A tryptophan in a loop, next to a proline, was the landmark of this site on a DUF427 domain-containing protein. The binder was an antibody Fv, with heavy (HC) and light (LC) chains each numbered sequentially. All structures and outcomes here were predicted by a model, and none was tested in the laboratory.

Target sequence: MRATVDGTVIAEAPESELVRIEGNWYFPPSAVAPGALSESPTPYTCPWKGPAQYWDVVTPKGTTKDGAWSYPDLMPSAVDRVGTDFAGYVAFSPGVTVSEG

Starting Fv: VH: EVQLQESGPSLVKPSQTLSLTCSVTGDSITSDIWSWIRKFPGNKLEYMGFISLEGDTYYHPSLKSRISITRDTSKNQHYLQLSSVTTEDTATYYCANYEPDYWGEGTLVTVSA VL: DIVLTQSPATLSVTPGDSVSLSCRASQSVNYNLHWYQQKSHESPRLLIKNADELESGIPSRFSGSGSGTDFTLSINSVETEDFGMYFCQQYLHLPVTFGGGTKLEIK

Predicted complex (target, then binder):
Amino acid sequence: MRATVDGTVIAEAPESELVRIEGNWYFPPSAVAPGALSESPTPYTCPWKGPAQYWDVVTPKGTTKDGAWSYPDLMPSAVDRVGTDFAGYVAFSPGVTVSEG
Amino acid sequence: EVQLQESGPSLVKPSQTLSLTCSVTGDSITSDIWSWIRKFPGNKLEYMGFISLEGDTYYHPSLKSRISITRDTSKNQHYLQLSSVTTEDTATYYCANYEPDYWGEGTLVTVSA
Amino acid sequence: DIVLTQSPATLSVTPGDSVSLSCRASQSVNYNLHWYQQKSHESPRLLIKNADELESGIPSRFSGSGSGTDFTLSINSVETEDFGMYFCQQYLHLPVTFGGGTKLEIK
């Protein structure tokens, strides 16, 4: 599984290392290319996952504002509901293409 | 298989409180987020609010002063109370989970003098 | 509130036709969009979840596509049991909102 922007791969991991939640693939933080994410102040709180951290996706070709998000501080019930701890895992907005391979 | 069933009165007078019960089978009520949705005449759907896995509630801002969603984990039920109803609250009321991918059968509630 | 605008409001077709129903969001809802069918006197039936995931038990003539603000429900070769109302629904931003619906009817 790969996340790409304008042909640049910004995250990659085998599907077995990802978590699928609400139609979104969540990548472990170790799978994200160094320097690809810059903190965004955009606020969002999921009613069952808790506060989100939005990220701008940064490549040599440009920046995709709010192109990614993560949940650094999951509500305990979110871990139970999903069946695994995905704190800090990174999912991507539609401006970032997620595909196999 | 999760199943949801609404129960309560089909006729309520203006200014009274509408009270509905959702009975859940096939899963524990504490394993999901449970909601109430209503369909007005004319096919308009409104997501009224929900109760979270922790028991916290969210209410549609237009209903916040009149709505209460509660649950009883020992009976595996959740409840809707809507106070000070008017004829504009006439609708089919559904209980559901969060997204939702499970819906009850729906119950028509008419508010009429 | 996120407004979901469905078009057309009514779609008249002959069985065997292929059709597309549109849902447009007032701001991005990512992939958090469901499609429902509702026939008279029935509860809504989930067809497509999360933009493009066919729900178990739904015929493969139904498919969904899109992301962000523009979404499409496609029905390949409409059958007589497909006539009824179709709603889109987003659940990314509170309050959860529904579209106004598209009525699919026999020509």

In the starting model, HC Ile33, Phe50 and Tyr98 gathered around target Pro47 and Trp48, while HC Asp32 and Glu99 formed salt bridges with target Arg81. The LC covered target Arg20, Glu22, Gly23, Tyr44 and Pro94. Each mutant was built on the best design so far and compared with it.

Methionine in place of HC Tyr98, with aspartate in place of LC Asn50, was computed to be strongly unfavorable. The Fv could no longer be placed reliably. Possible causes were the loss of a ring against target Pro47 and Trp48, and a new negative charge beside target Glu22.

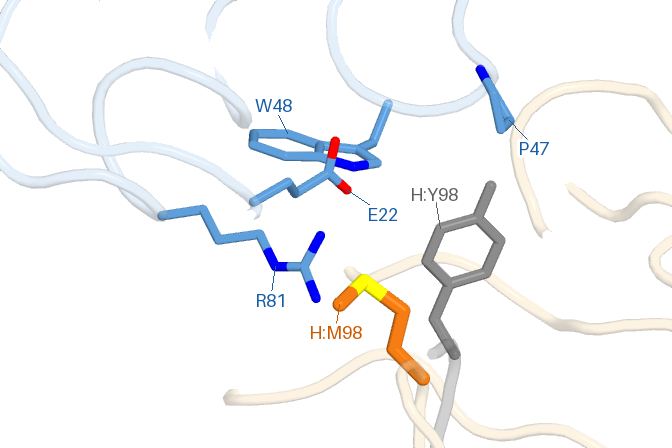
Methionine in place of HC Tyr98, overlaid on the earlier pose near target Pro47 and Trp48, with the old side chain gray, the new one orange and the target blue. In every panel, a dashed line is a polar contact in that particular model; a bond that most other predictions lack is treated as absent in the text.

Tyrosines in place of HC Phe50 and LC Asn50 were computed to be unfavorable. The HC ring still met target Pro47, and the LC residue still lay against target Glu22 and Gly23, so the contacts did not explain the setback.

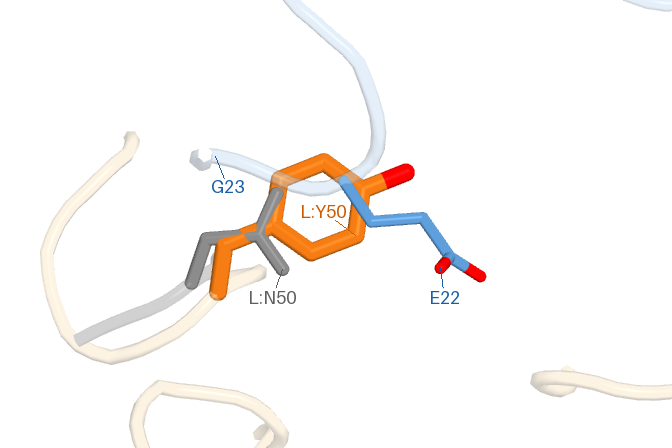
Tyrosine in place of LC Asn50, with target Glu22 and Gly23.

Arginine in place of LC Tyr91 and phenylalanine in place of LC Leu94 were computed to be very unfavorable, leaving no dependable model of the complex. Tyr91 had rested against target Glu22, and Leu94 had only grazed target Pro47. Either a lost ring or added bulk could have been responsible.

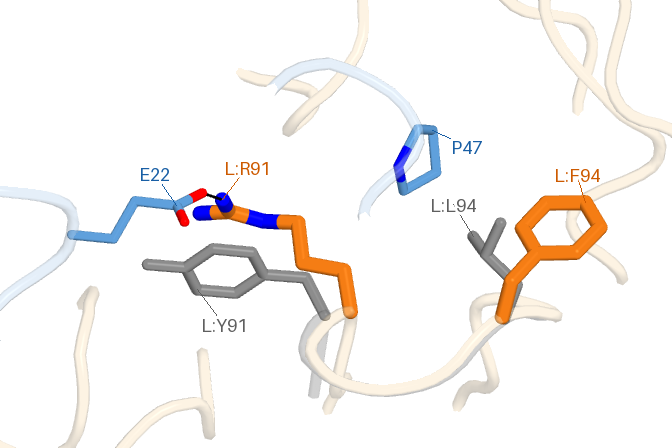
Arginine in place of LC Tyr91 and phenylalanine in place of LC Leu94, with target Glu22 and Pro47.

For arginines in place of LC Asn50 and Tyr91, the computed effect was strongly unfavorable. Both original residues had touched target Glu22, but the docking became uncertain. Complementary charge was evidently not enough, perhaps because two long side chains could not fit there.

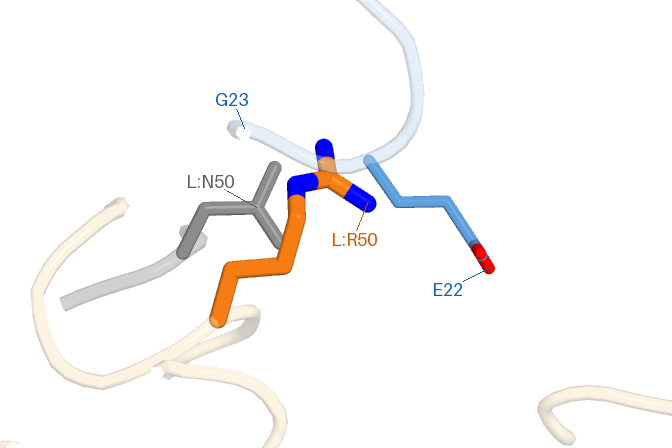
Arginine in place of LC Asn50, with target Glu22 and Gly23.

Asparagine in place of HC Tyr98, with valine in place of HC Glu99, was computed to be highly unfavorable, and no clear binding mode emerged. These replacements in the third HC loop removed both the ring against target Pro47 and Trp48 and a salt bridge to target Arg81.

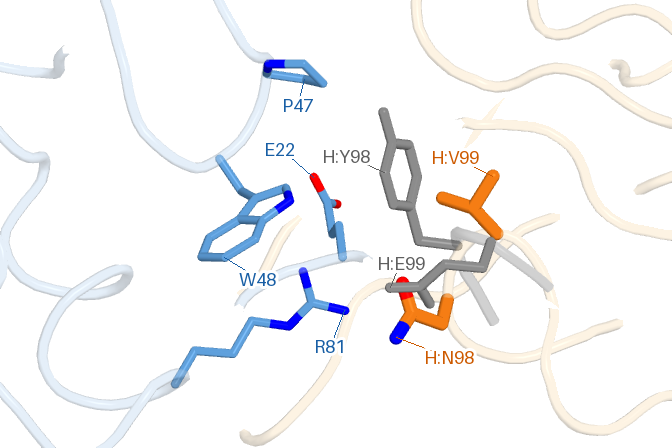
Asparagine and valine in place of HC Tyr98 and Glu99, overlaid on the earlier pose with target Glu22, Pro47, Trp48 and Arg81.

A mutant with valine in place of HC Ile33 and serine in place of LC Tyr91 was computed to be very unfavorable. Its position on the target was unresolved. Shrinking both side chains may have left gaps beside target Trp48 and Glu22, their respective partners.

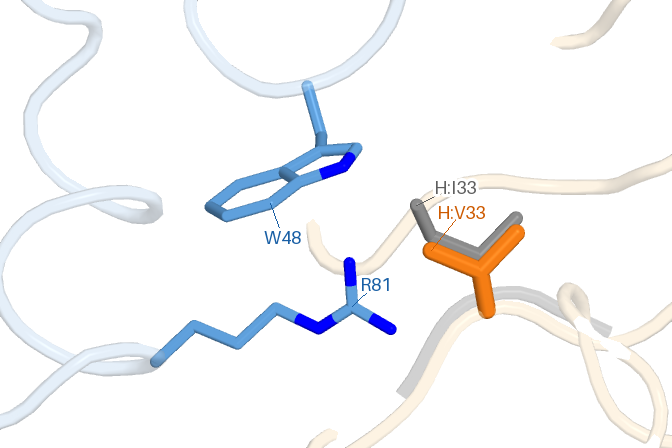
Valine in place of HC Ile33, overlaid on the earlier pose with target Trp48 and Arg81.

Tyrosine in place of HC Phe50 and leucine in place of LC Tyr91 were computed to be strongly unfavorable, with no trustworthy docking. The HC tyrosine had earlier been compatible with a contact to target Pro47, which cast some suspicion on losing the LC ring beside target Glu22.

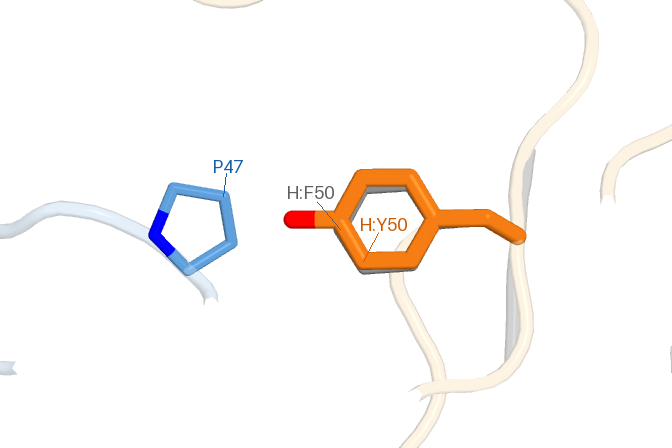
Tyrosine in place of HC Phe50, overlaid on the earlier pose with target Pro47.

With phenylalanine in place of HC Glu99 and methionine in place of LC Leu94, the computed result was highly unfavorable and the complex poorly defined. Removing Glu99 would relieve a like-charge approach to target Glu22, but also sacrifice the bridge to target Arg81. That seemed a likelier cause than altering the faint contact of Leu94 with target Pro47.

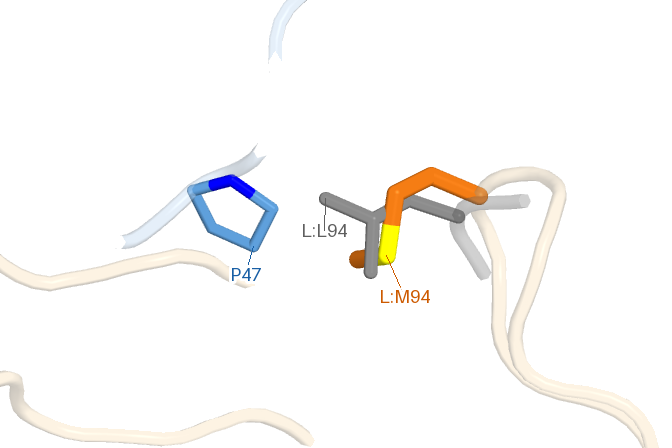
Methionine in place of LC Leu94, overlaid on the earlier pose with target Pro47.

Phenylalanine in place of HC Tyr98, with methionine in place of LC Tyr31, was computed to be very unfavorable. The Fv found no reliable placement. A ring remained available for target Pro47 and Trp48, so either the missing hydroxyl mattered or methionine poorly suited the position beside target Pro94.

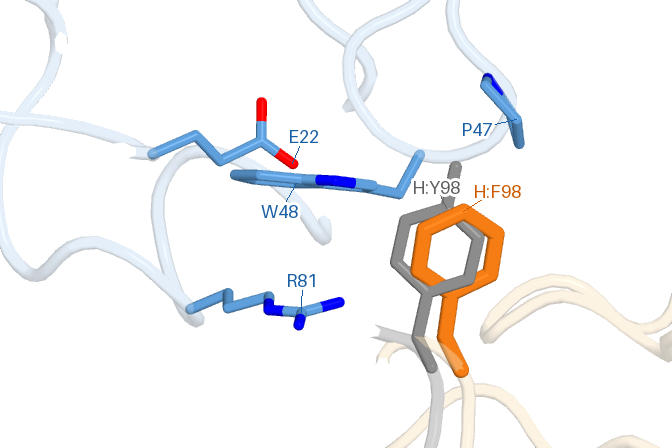
Phenylalanine in place of HC Tyr98, with target Glu22, Pro47, Trp48 and Arg81.

Threonine in place of LC Asn32 and tyrosine in place of LC Asn50 were computed to be favorable. Asn32 had brushed target Glu22 and Asn24, whereas threonine made no lasting contact. Tyr50 lay over target Glu22 and Gly23, and LC Tyr91 gained a hydrogen bond to Glu22. The shorter threonine may have given the rings room to settle, though neither replacement was tried alone. Both were carried forward.

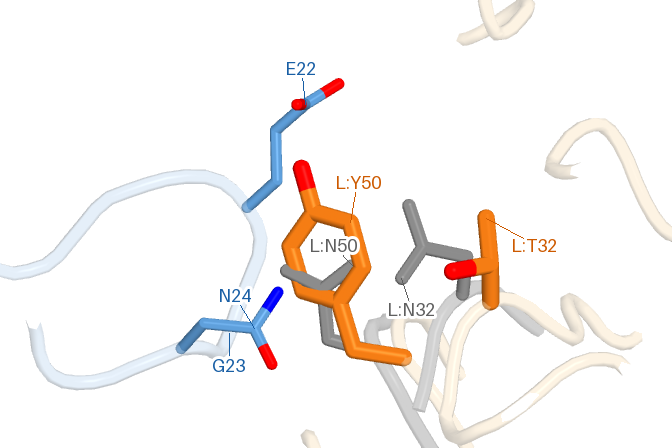
Tyrosine in place of LC Asn50 and threonine in place of LC Asn32, with target Glu22, Gly23 and Asn24.

Glutamine in place of HC Glu99, with valine in place of LC Leu92, was computed to be strongly unfavorable. Neutral glutamine lost the salt bridge and only skimmed target Arg81. Valine kept the backbone hydrogen bond to target Tyr44 but lost leucine's snug contact with it. Charge and side-chain reach may both have mattered.

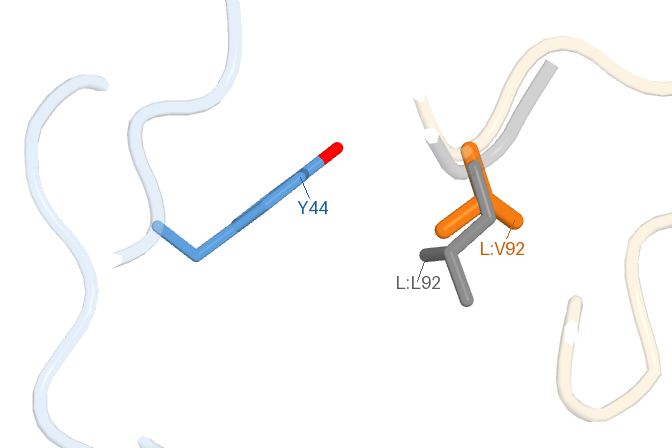
Valine in place of LC Leu92, with target Tyr44.

The computed effect of alanine in place of HC Ser52 and arginine in place of LC Tyr91 was very unfavorable, and the docking was again uncertain. Ser52 had no stable target contact, whereas Tyr91 had both touched and hydrogen-bonded to target Glu22, making its loss the likelier cause.

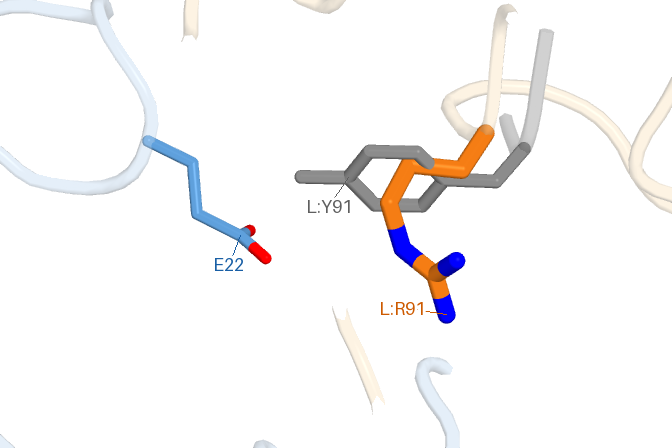
Arginine in place of LC Tyr91, with target Glu22.

Glycine in place of HC Ser52 and isoleucine in place of LC Tyr31 were computed to be favorable. Where tyrosine had leaned on target Pro94, the compact isoleucine nestled against target Gly23 and Asn24. Glycine, like serine, made no persistent contact, but nearby HC Glu54 added close contact with target Ser77, possibly through a more flexible loop. The credit could not be divided, and this mutant became the best design so far.

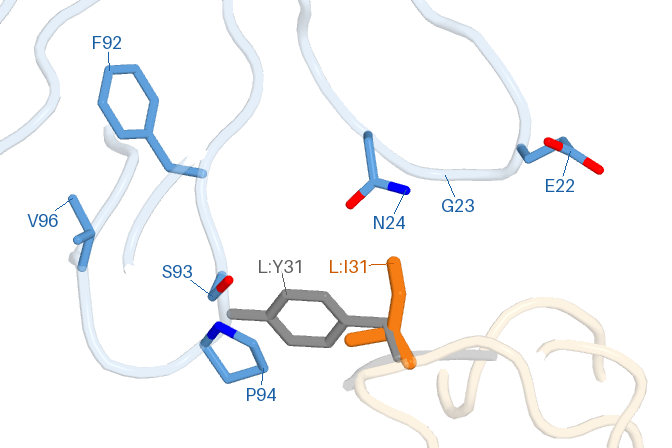
Isoleucine in place of LC Tyr31, with target residues including Gly23, Asn24 and Pro94.

Leucine in place of LC Ile31, with arginine in place of LC Tyr50, was computed to be highly unfavorable. No dependable complex was predicted. The original residues had together covered target Glu22, Gly23 and Asn24, and different branching or the loss of a flat ring may have spoiled that fit.

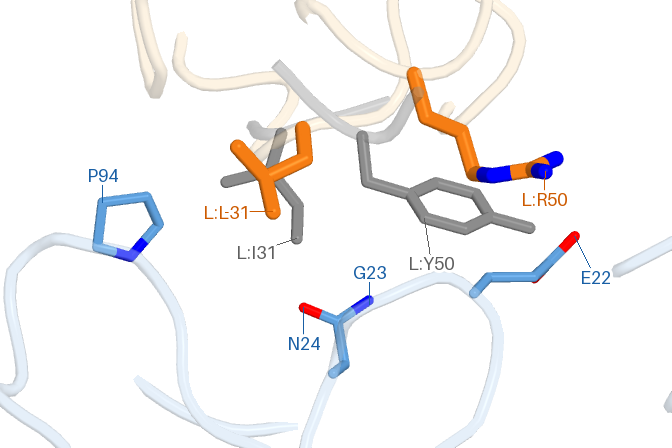
Leucine in place of LC Ile31 and arginine in place of LC Tyr50, with target Glu22, Gly23, Asn24 and Pro94.

Tyrosines in place of LC Asn30 and Ile31 were computed to be unfavorable. Tyr30 reached target Tyr54, Trp69 and Ser93 as well as Pro94, which asparagine had already touched. Tyr31 returned to Pro94, abandoning target Gly23 and Asn24. The wider footprint apparently did not make up for that loss.

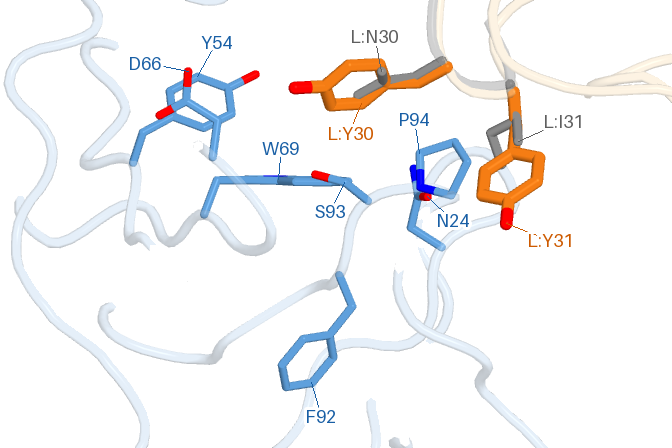
Tyrosines in place of LC Asn30 and Ile31, with target residues including Asn24, Tyr54, Trp69, Ser93 and Pro94.

For leucine in place of HC Glu54 and asparagine in place of LC Ile31, the computed outcome was unfavorable. Asparagine traded close packing for hydrogen bonds to target Asn24 and the Gly23 backbone. Leucine still met target Met75 but could not hydrogen-bond to target Ser77, and both it and HC Leu53 lost touch with that serine. The new polar bonds seemingly did not repay these losses.

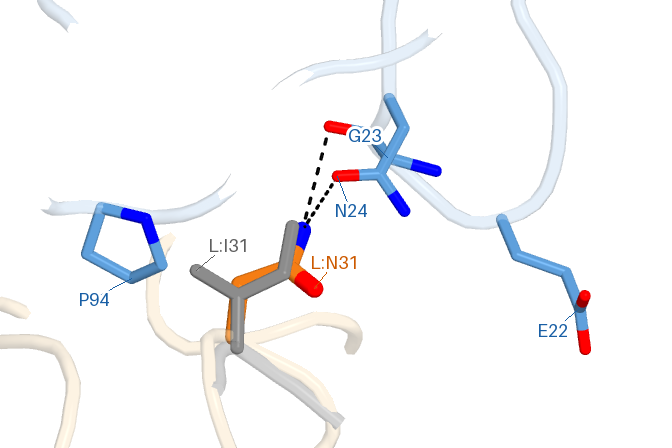
Asparagine in place of LC Ile31, with target Glu22, Gly23, Asn24 and Pro94.

Valine in place of HC Ile33 and aspartate in place of HC Glu54 were computed to be strongly unfavorable. Valine touched target Pro47 instead of Trp48, and HC Leu53 shifted from target Ser77 to Trp48. Aspartate kept the charge but lost Ser77 and scarcely reached target Met75, suggesting that side-chain length mattered.

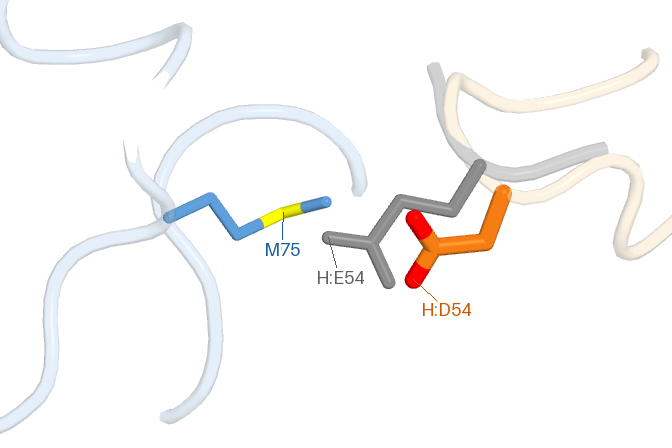
Aspartate in place of HC Glu54 beside target Met75, with the earlier binder overlaid on the new pose.

The best design overall carried HC Gly52 and LC Ile31, Thr32 and Tyr50. It was computed to be far more favorable than the starting Fv, with a confidently modelled interface.

Final Fv: VH: EVQLQESGPSLVKPSQTLSLTCSVTGDSITSDIWSWIRKFPGNKLEYMGFIGLEGDTYYHPSLKSRISITRDTSKNQHYLQLSSVTTEDTATYYCANYEPDYWGEGTLVTVSA VL: DIVLTQSPATLSVTPGDSVSLSCRASQSVNITLHWYQQKSHESPRLLIKYADELESGIPSRFSGSGSGTDFTLSINSVETEDFGMYFCQQYLHLPVTFGGGTKLEIK

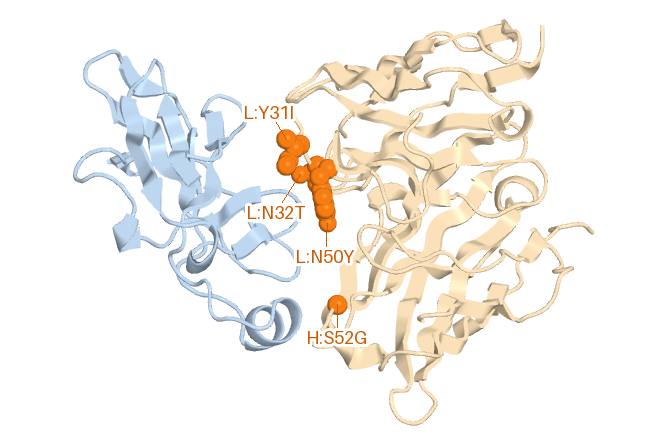
The final complex, with the target pale blue, the binder pale orange and side chains that differ from the start as orange spheres.

The predictions favored nonpolar and aromatic cover for target Pro47 and Trp48 from HC Ile33, Phe50 and Tyr98. They favored acids opposite the arginines, with HC Asp32 and Glu99 at target Arg81 and LC Glu53 at target Arg20. Full-length side chains were preferred at HC Glu54, reaching target Met75 and Ser77, and at LC Leu92, against target Tyr44. The target loop around Glu22 and Gly23 was best served by the LC Tyr50 ring, a hydrogen-bonding LC Tyr91 and a compact LC Ile31, with threonine at LC position 32.

Because replacements came in pairs, these preferences remained inferences. The predictions argued against arginines aimed at target Glu22, any tested replacement of LC Tyr91 or HC Tyr98, neutralizing HC Glu99, shortening the side chains that carried the interface, and giving up the fit at target Gly23 and Asn24 for a broader aromatic footprint.